The target is a carboxymuconolactone decarboxylase family protein from Streptomyces termitum, and the binder is a 91-residue minibinder. The target sequence shown may be one domain of the full protein.

Target sequence: MRPHSTDPSDPSDPSDLSVRTADAVARLKERAPQVLDAFLALAGAFEATGLDPHSRETVILTVATRNQCRLCVDMHEAKLAALGPAPAPERLEALRAFTLRVLASSGAVDDAEVDALLAHGYTRRNALEVVLGIGAYTLSTFANRMVRAA

Starting binder, the first current lead: DDEIYEIIEELMKEYMSSDRIFIKFSVLKALVRRFEDSDDEDEREDLEEEIYELLRRLENIIGDDDEEAQELIELLFRMIRRLRRRRRRRR

The structures of the complex and the binding effects described here are all computed from models; none of them is measured.

## Mutant E6L

The substitution E6L falls in the binder's first helix. In the current lead, E6 makes no steady contact with the target, so the change swaps an acidic side chain for a greasy one at a position that does not take part in the modelled interface.

Once E6L is made, the binder is predicted to grip the target about as tightly as the current lead does. The lead is unchanged. L6 finds no steady target contact either, which probably explains why losing the charge matters so little.

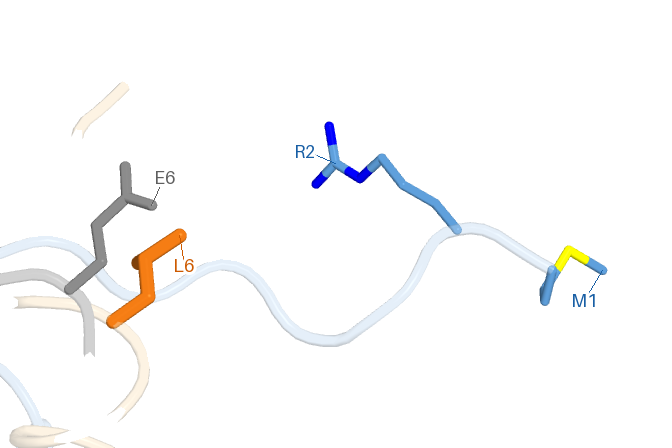
Close-up of E6L, with the old side chain in gray, the new one in orange and target residues M1 and R2 in blue. Throughout, dashed lines are the polar contacts of just the one model drawn; the description keeps to bonds found in a majority of the models.

## Mutant E6K

The substitution E6K returns to the same site in the first helix, this time reversing the charge. The starting point is again an E6 that has no steady partner on the target.

For the E6K variant, the predicted binding affinity holds steady, and the lead stays as it is. K6 also makes no steady target contact. Neither a greasy nor a basic side chain changes the prediction here, so the position is probably too detached from the interface for its chemistry to count.

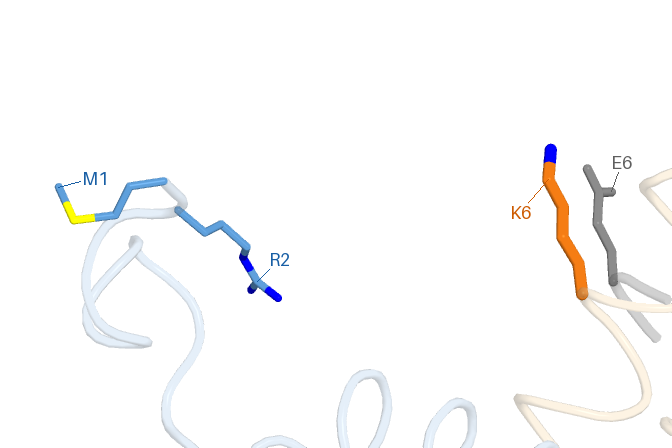
Close-up of E6K, with target residues M1 and R2.

## Mutant S18K

The substitution S18K lies in the loop between the binder's first and second helices. In the current lead, the small polar S18 hydrogen-bonds to the target's E47.

The predicted effect of S18K on binding is negative, and the substitution is dropped. The model does not place K18 with any confidence, so no dependable contact replaces the serine's hydrogen bond. A lysine might be expected to suit an acidic partner, but opposite charge alone does not appear to make up for the lost interaction.

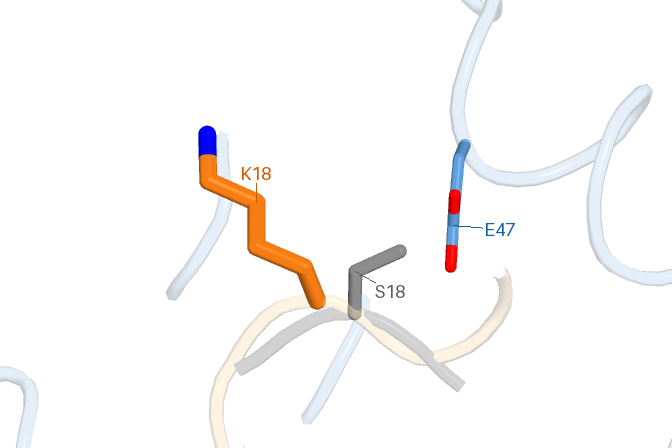
Close-up of S18K, with target residue E47.

## Mutant R20V

The substitution R20V sits in the binder's second helix. R20 contributes a hydrogen bond from its backbone to the target's E47, while its long, charged side chain has no listed contact of its own.

Once R20V is made, the binder is predicted to grip the target more tightly than the current lead does. R20V is carried forward. The backbone hydrogen bond to E47 remains, and the V20 side chain now rests against the target's A43. A likely reason is that a compact, nonpolar side chain suits the neighboring alanine better than a charged one.

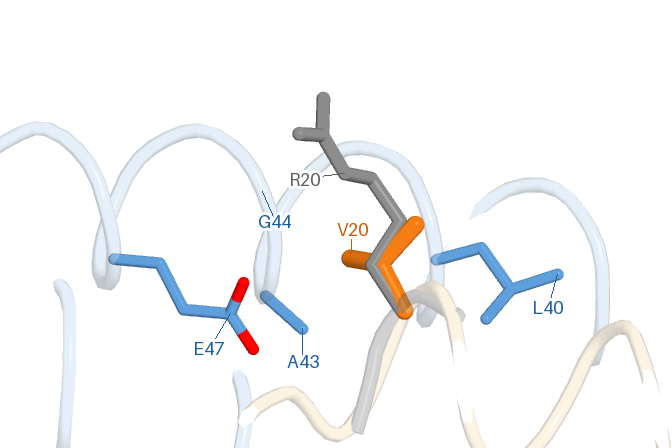
Close-up of R20V, with target residues L40, A43, G44 and E47.

## Mutant S18N

The substitution S18N revisits the loop position where the binder's S18 hydrogen-bonds to the target's E47. Asparagine is also polar and uncharged, but larger.

For the S18N variant, the predicted binding affinity declines, and the lead keeps its serine. N18 makes only marginal contact with the target's E47 and K79, and the hydrogen bond to E47 is gone. Polarity by itself seems insufficient here; the smaller serine probably fits the site better.

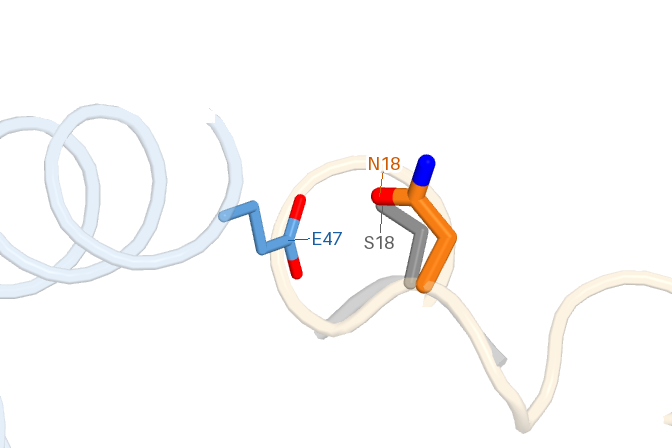
Close-up of S18N, with target residue E47.

## Mutant V27Y

The substitution V27Y is in the second helix, where V27 lies against the target's V25 and K29. It replaces a compact nonpolar side chain with a large aromatic one.

The predicted effect of V27Y on binding is neutral, and V27 stays in the lead. Y27 keeps the contacts with V25 and K29. Elsewhere, the binder's S26 gains contact with the target's T21 and A22, and the binder's K29 gains a hydrogen bond to the target's S18. These additions bring no predicted benefit, and the contacts do not explain why. The site appears to tolerate either side chain.

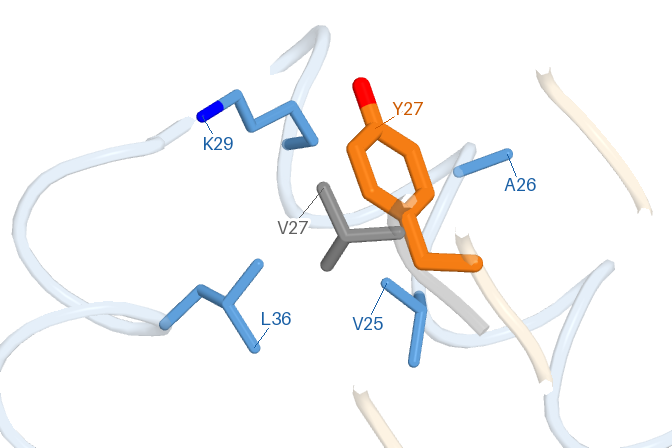
Close-up of V27Y, with target residues V25, A26, K29 and L36.

## Mutant K29Y

The substitution K29Y is also in the second helix. The binder's K29 rests against the target's A22; the change removes a positive charge and introduces an aromatic ring.

Once K29Y is made, the binder is predicted to grip the target more tightly than the current lead does, and the substitution joins R20V in the new lead. Y29 still lies against A22. The binder's E9 also comes into contact with the target's S18, and the binder's R33 forms a salt bridge with the target's D23. The tyrosine's aromatic surface is probably a better match for the alanine than a charged lysine, though the changes around it may contribute too.

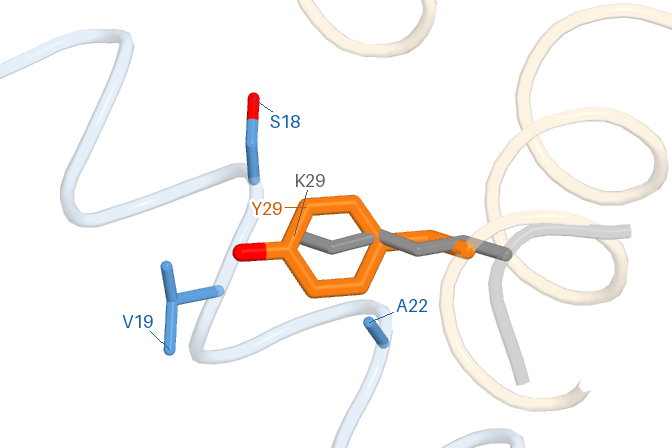
Close-up of K29Y, with target residues S18, V19 and A22.

## Mutant S18D

The substitution S18D puts an acidic side chain at the loop position from which the binder's S18 hydrogen-bonds to the target's E47.

For the S18D variant, the predicted binding affinity declines, and serine is retained. D18 sits close to E47, which carries the same negative charge. The binder's K13 gains a hydrogen bond to the target's S15, but E9 loses its contact with the target's S18. Repulsion between the two acids, along with the loss of the serine's hydrogen bond, is the likely cost.

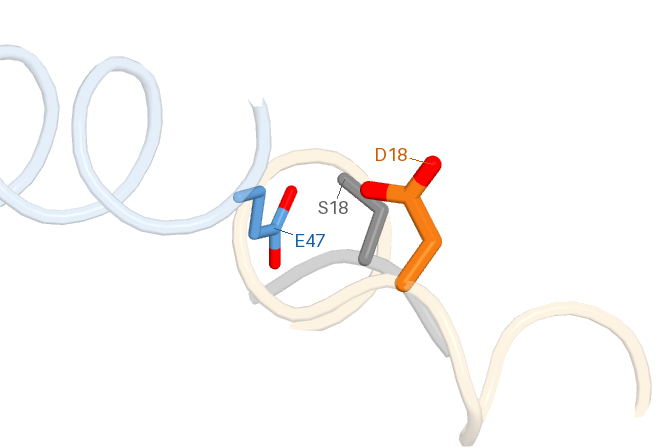
Close-up of S18D, with target residue E47.

## Mutant M12Q

The substitution M12Q lies in the first helix, where the binder's M12 rests against the target's S18. A flexible, greasy side chain gives way to a polar, uncharged one.

The predicted effect of M12Q on binding is positive, so the lead now carries R20V, K29Y and M12Q. Q12 hydrogen-bonds to the target's S18. The binder's I23 loses its contact with the target's V25, yet the overall prediction still improves. Glutamine probably does better because it can answer the serine's polarity, which methionine cannot do well.

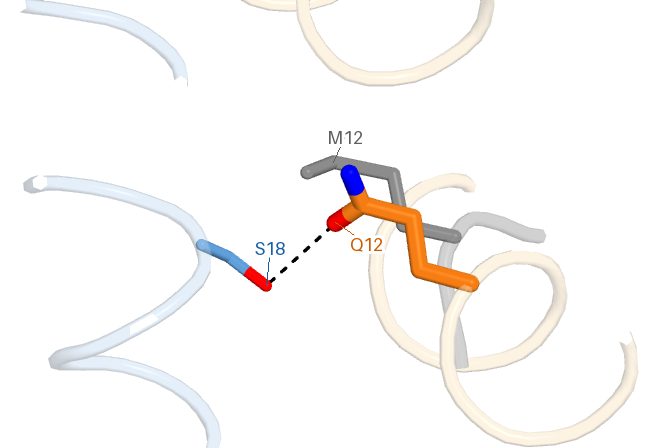
Close-up of M12Q, with target residue S18.

## Mutant S26Y

The substitution S26Y is in the second helix, where the binder's small S26 touches the target's T21. Tyrosine is far bulkier.

Once S26Y is made, the binder is predicted to grip the target much more loosely than the current lead does, and the lead keeps S26. Y26 actually touches more of the target: S18, T21, A22 and V25. But the binder's E9 loses its hydrogen bond to and contact with the target's S15, Q12 loses its hydrogen bond to S18, and D19 ends up near the like-charged E47. The ring is probably too large for this spot and disturbs its surroundings.

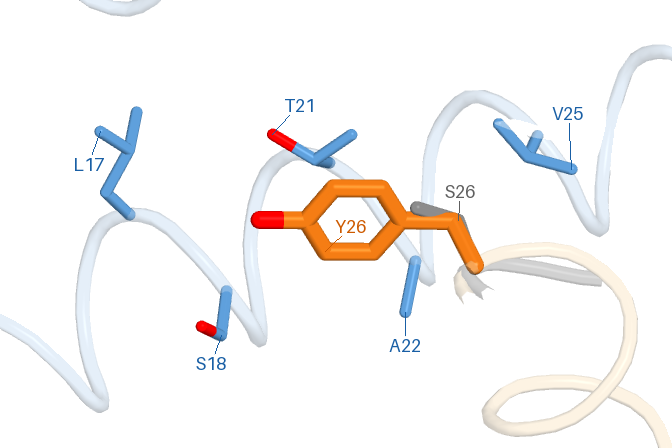
Close-up of S26Y, with target residues L17, S18, T21, A22 and V25.

## Mutant N60R

The substitution N60R is in the binder's third helix. N60 has no steady contact with the target, and the change gives the position a longer, positively charged side chain.

For the N60R variant, the predicted binding affinity holds steady, and the lead is unchanged. R60 also finds no steady contact. The likely reading is that this position is too far from the target for even a long side chain to matter.

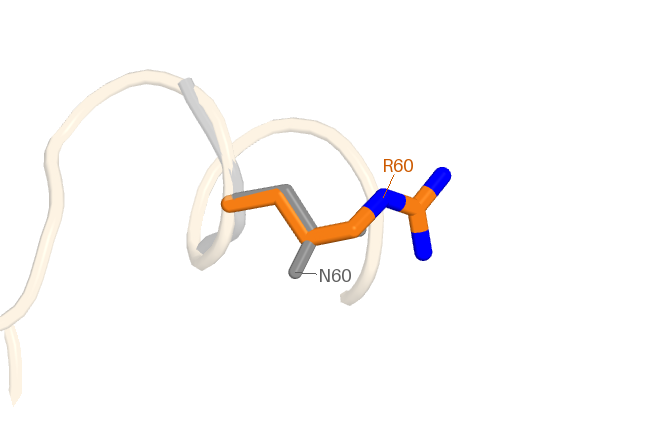
Close-up of N60R, where no target residue is close enough to be drawn.

## Mutant I23S

The substitution I23S is in the second helix, where the binder's I23 rests against the target's L40. It trades a branched, greasy side chain for a small, polar one.

The predicted effect of I23S on binding is negative, and I23 is kept. S23 makes only slight contact with the target's F39 and L40. The binder's S26 gains a hydrogen bond to the target's T21, but this does not offset the loss. Serine is probably too small and too polar to replace isoleucine beside these nonpolar residues.

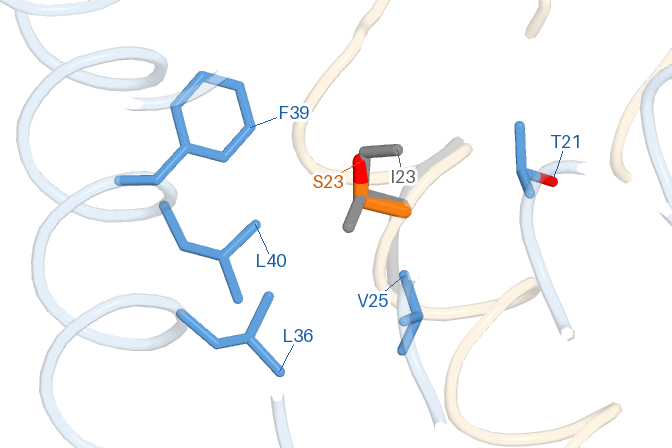
Close-up of I23S, with target residues T21, V25, L36, F39 and L40.

## Mutant S17Q

The substitution S17Q falls in the loop after the first helix. The binder's S17 has only a marginal contact with the target's K79, and glutamine offers a longer polar side chain.

Once S17Q is made, the binder is predicted to grip the target about as tightly as the current lead does, so the lead does not change. Q17 reaches the target's L83 and lies against it. A polar side chain probably gains little from a greasy leucine, which would fit the flat result.

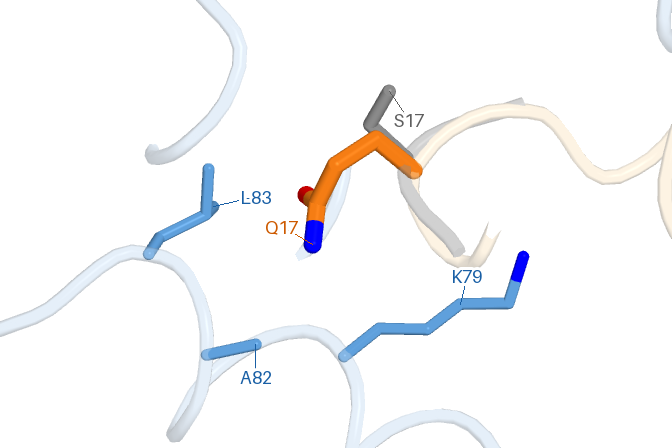
Close-up of S17Q, with target residues K79, A82 and L83.

## Mutant M16I

The substitution M16I is in the same loop. M16 lies against the target's A78 and K79, and its backbone hydrogen-bonds to K79. Isoleucine is also nonpolar, but branched and stiffer.

For the M16I variant, the predicted binding affinity holds steady, and M16 remains. I16 keeps the contacts with A78 and K79, although the backbone hydrogen bond no longer appears. The preserved nonpolar contact is probably what keeps the two variants level.

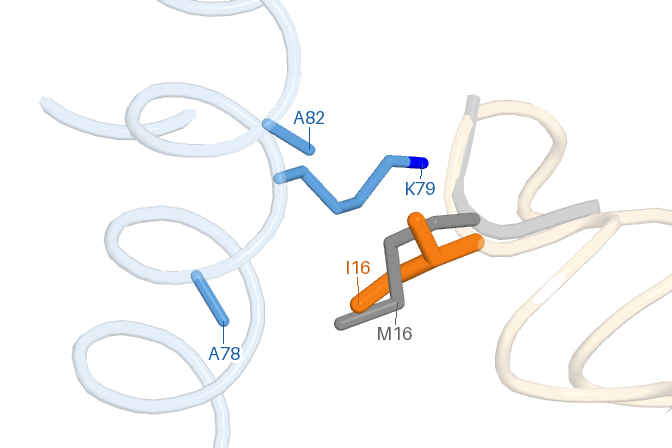
Close-up of M16I, with target residues A78, K79 and A82.

## Mutant D19E

The substitution D19E is at the start of the second helix and lengthens an acidic side chain. The binder's D19 forms a salt bridge with the target's K79, hydrogen-bonds to H76 and Y137, and lies against Y137. Its backbone also hydrogen-bonds to E47.

The predicted effect of D19E on binding is neutral, and D19 stays. E19 retains all of these interactions and adds contact with the target's F39 and A43. Keeping the negative charge probably preserves what matters most here, while the extra contact makes no visible difference.

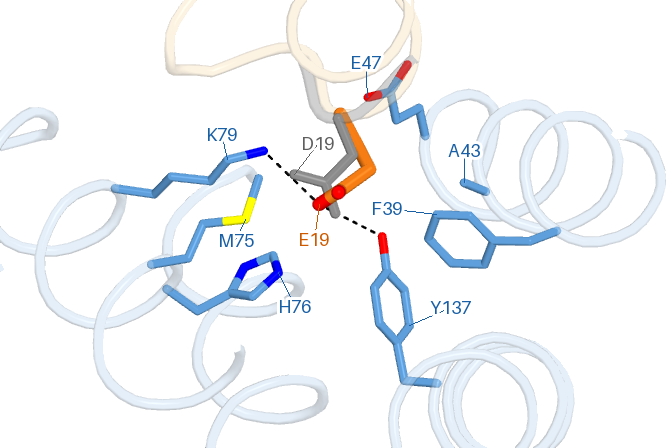
Close-up of D19E, with target residues F39, A43, E47, M75, H76, K79 and Y137.

## Mutant Q12R

The substitution Q12R is in the first helix, where the binder's Q12 hydrogen-bonds to the target's S18. Arginine is longer and positively charged.

Once Q12R is made, the binder is predicted to grip the target much more loosely than the current lead does, and Q12 is retained. R12 keeps the hydrogen bond to S18, lies against that residue and adds a hydrogen bond to the backbone of P14. Meanwhile, the binder's E9 exchanges its hydrogen bond to S15 for one to S18 and loses its other contacts with both serines, and D19 sits near the like-charged E47 and E57. The larger, charged side chain probably upsets its neighbors, though the contacts do not fully account for so large a drop.

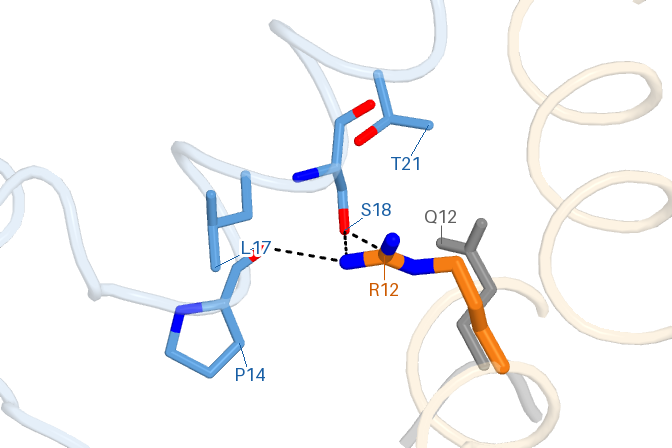
Close-up of Q12R, with target residues P14, L17, S18 and T21.

## The best design and what the target wants

The overall best design is the starting binder with R20V, K29Y and M12Q, and it is predicted to bind far better than the start.

Best binder: DDEIYEIIEELQKEYMSSDVIFIKFSVLYALVRRFEDSDDEDEREDLEEEIYELLRRLENIIGDDDEEAQELIELLFRMIRRLRRRRRRRR

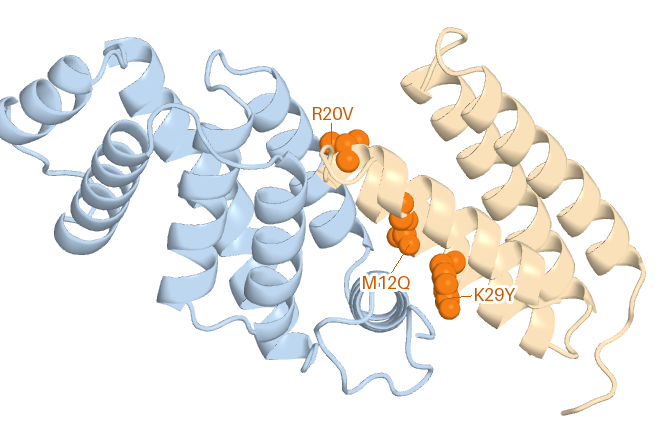
The whole final complex, with the target in pale blue, the binder in pale orange and the side chains that differ from the start as orange spheres.

The predictions favor a second helix that meets the target with mostly nonpolar side chains. Position 20 does better with valine than with arginine beside A43, and position 23 needs a greasy side chain near L40, not serine. Position 29 favors tyrosine over lysine against A22. Position 27 accepts valine or tyrosine, while position 26 should stay small.

Polar groups matter where they have a matching partner. At position 12, glutamine is favored over both methionine and arginine near the target's S18. At position 18, serine outperforms lysine, asparagine and aspartate beside E47, so neither charge nor polarity alone is enough. Position 19 should remain acidic, since aspartate and glutamate both keep the salt bridge with K79; no uncharged residue is tried there.

In the loop, position 16 accepts methionine or isoleucine, and position 17 tolerates serine or glutamine. Positions 6 and 60 offer little leverage in the variants tried. E9, R33 and E50 also make polar or charged contacts in the best model, with S15, D23 and K29 of the target respectively, but none of them is tested directly.

The main things to avoid are extra bulk at position 26, a positive charge at position 12 and an acid at position 18 near E47. S26Y and Q12R also show that gaining contacts at one site does not ensure better predicted binding if the surrounding interactions are disturbed.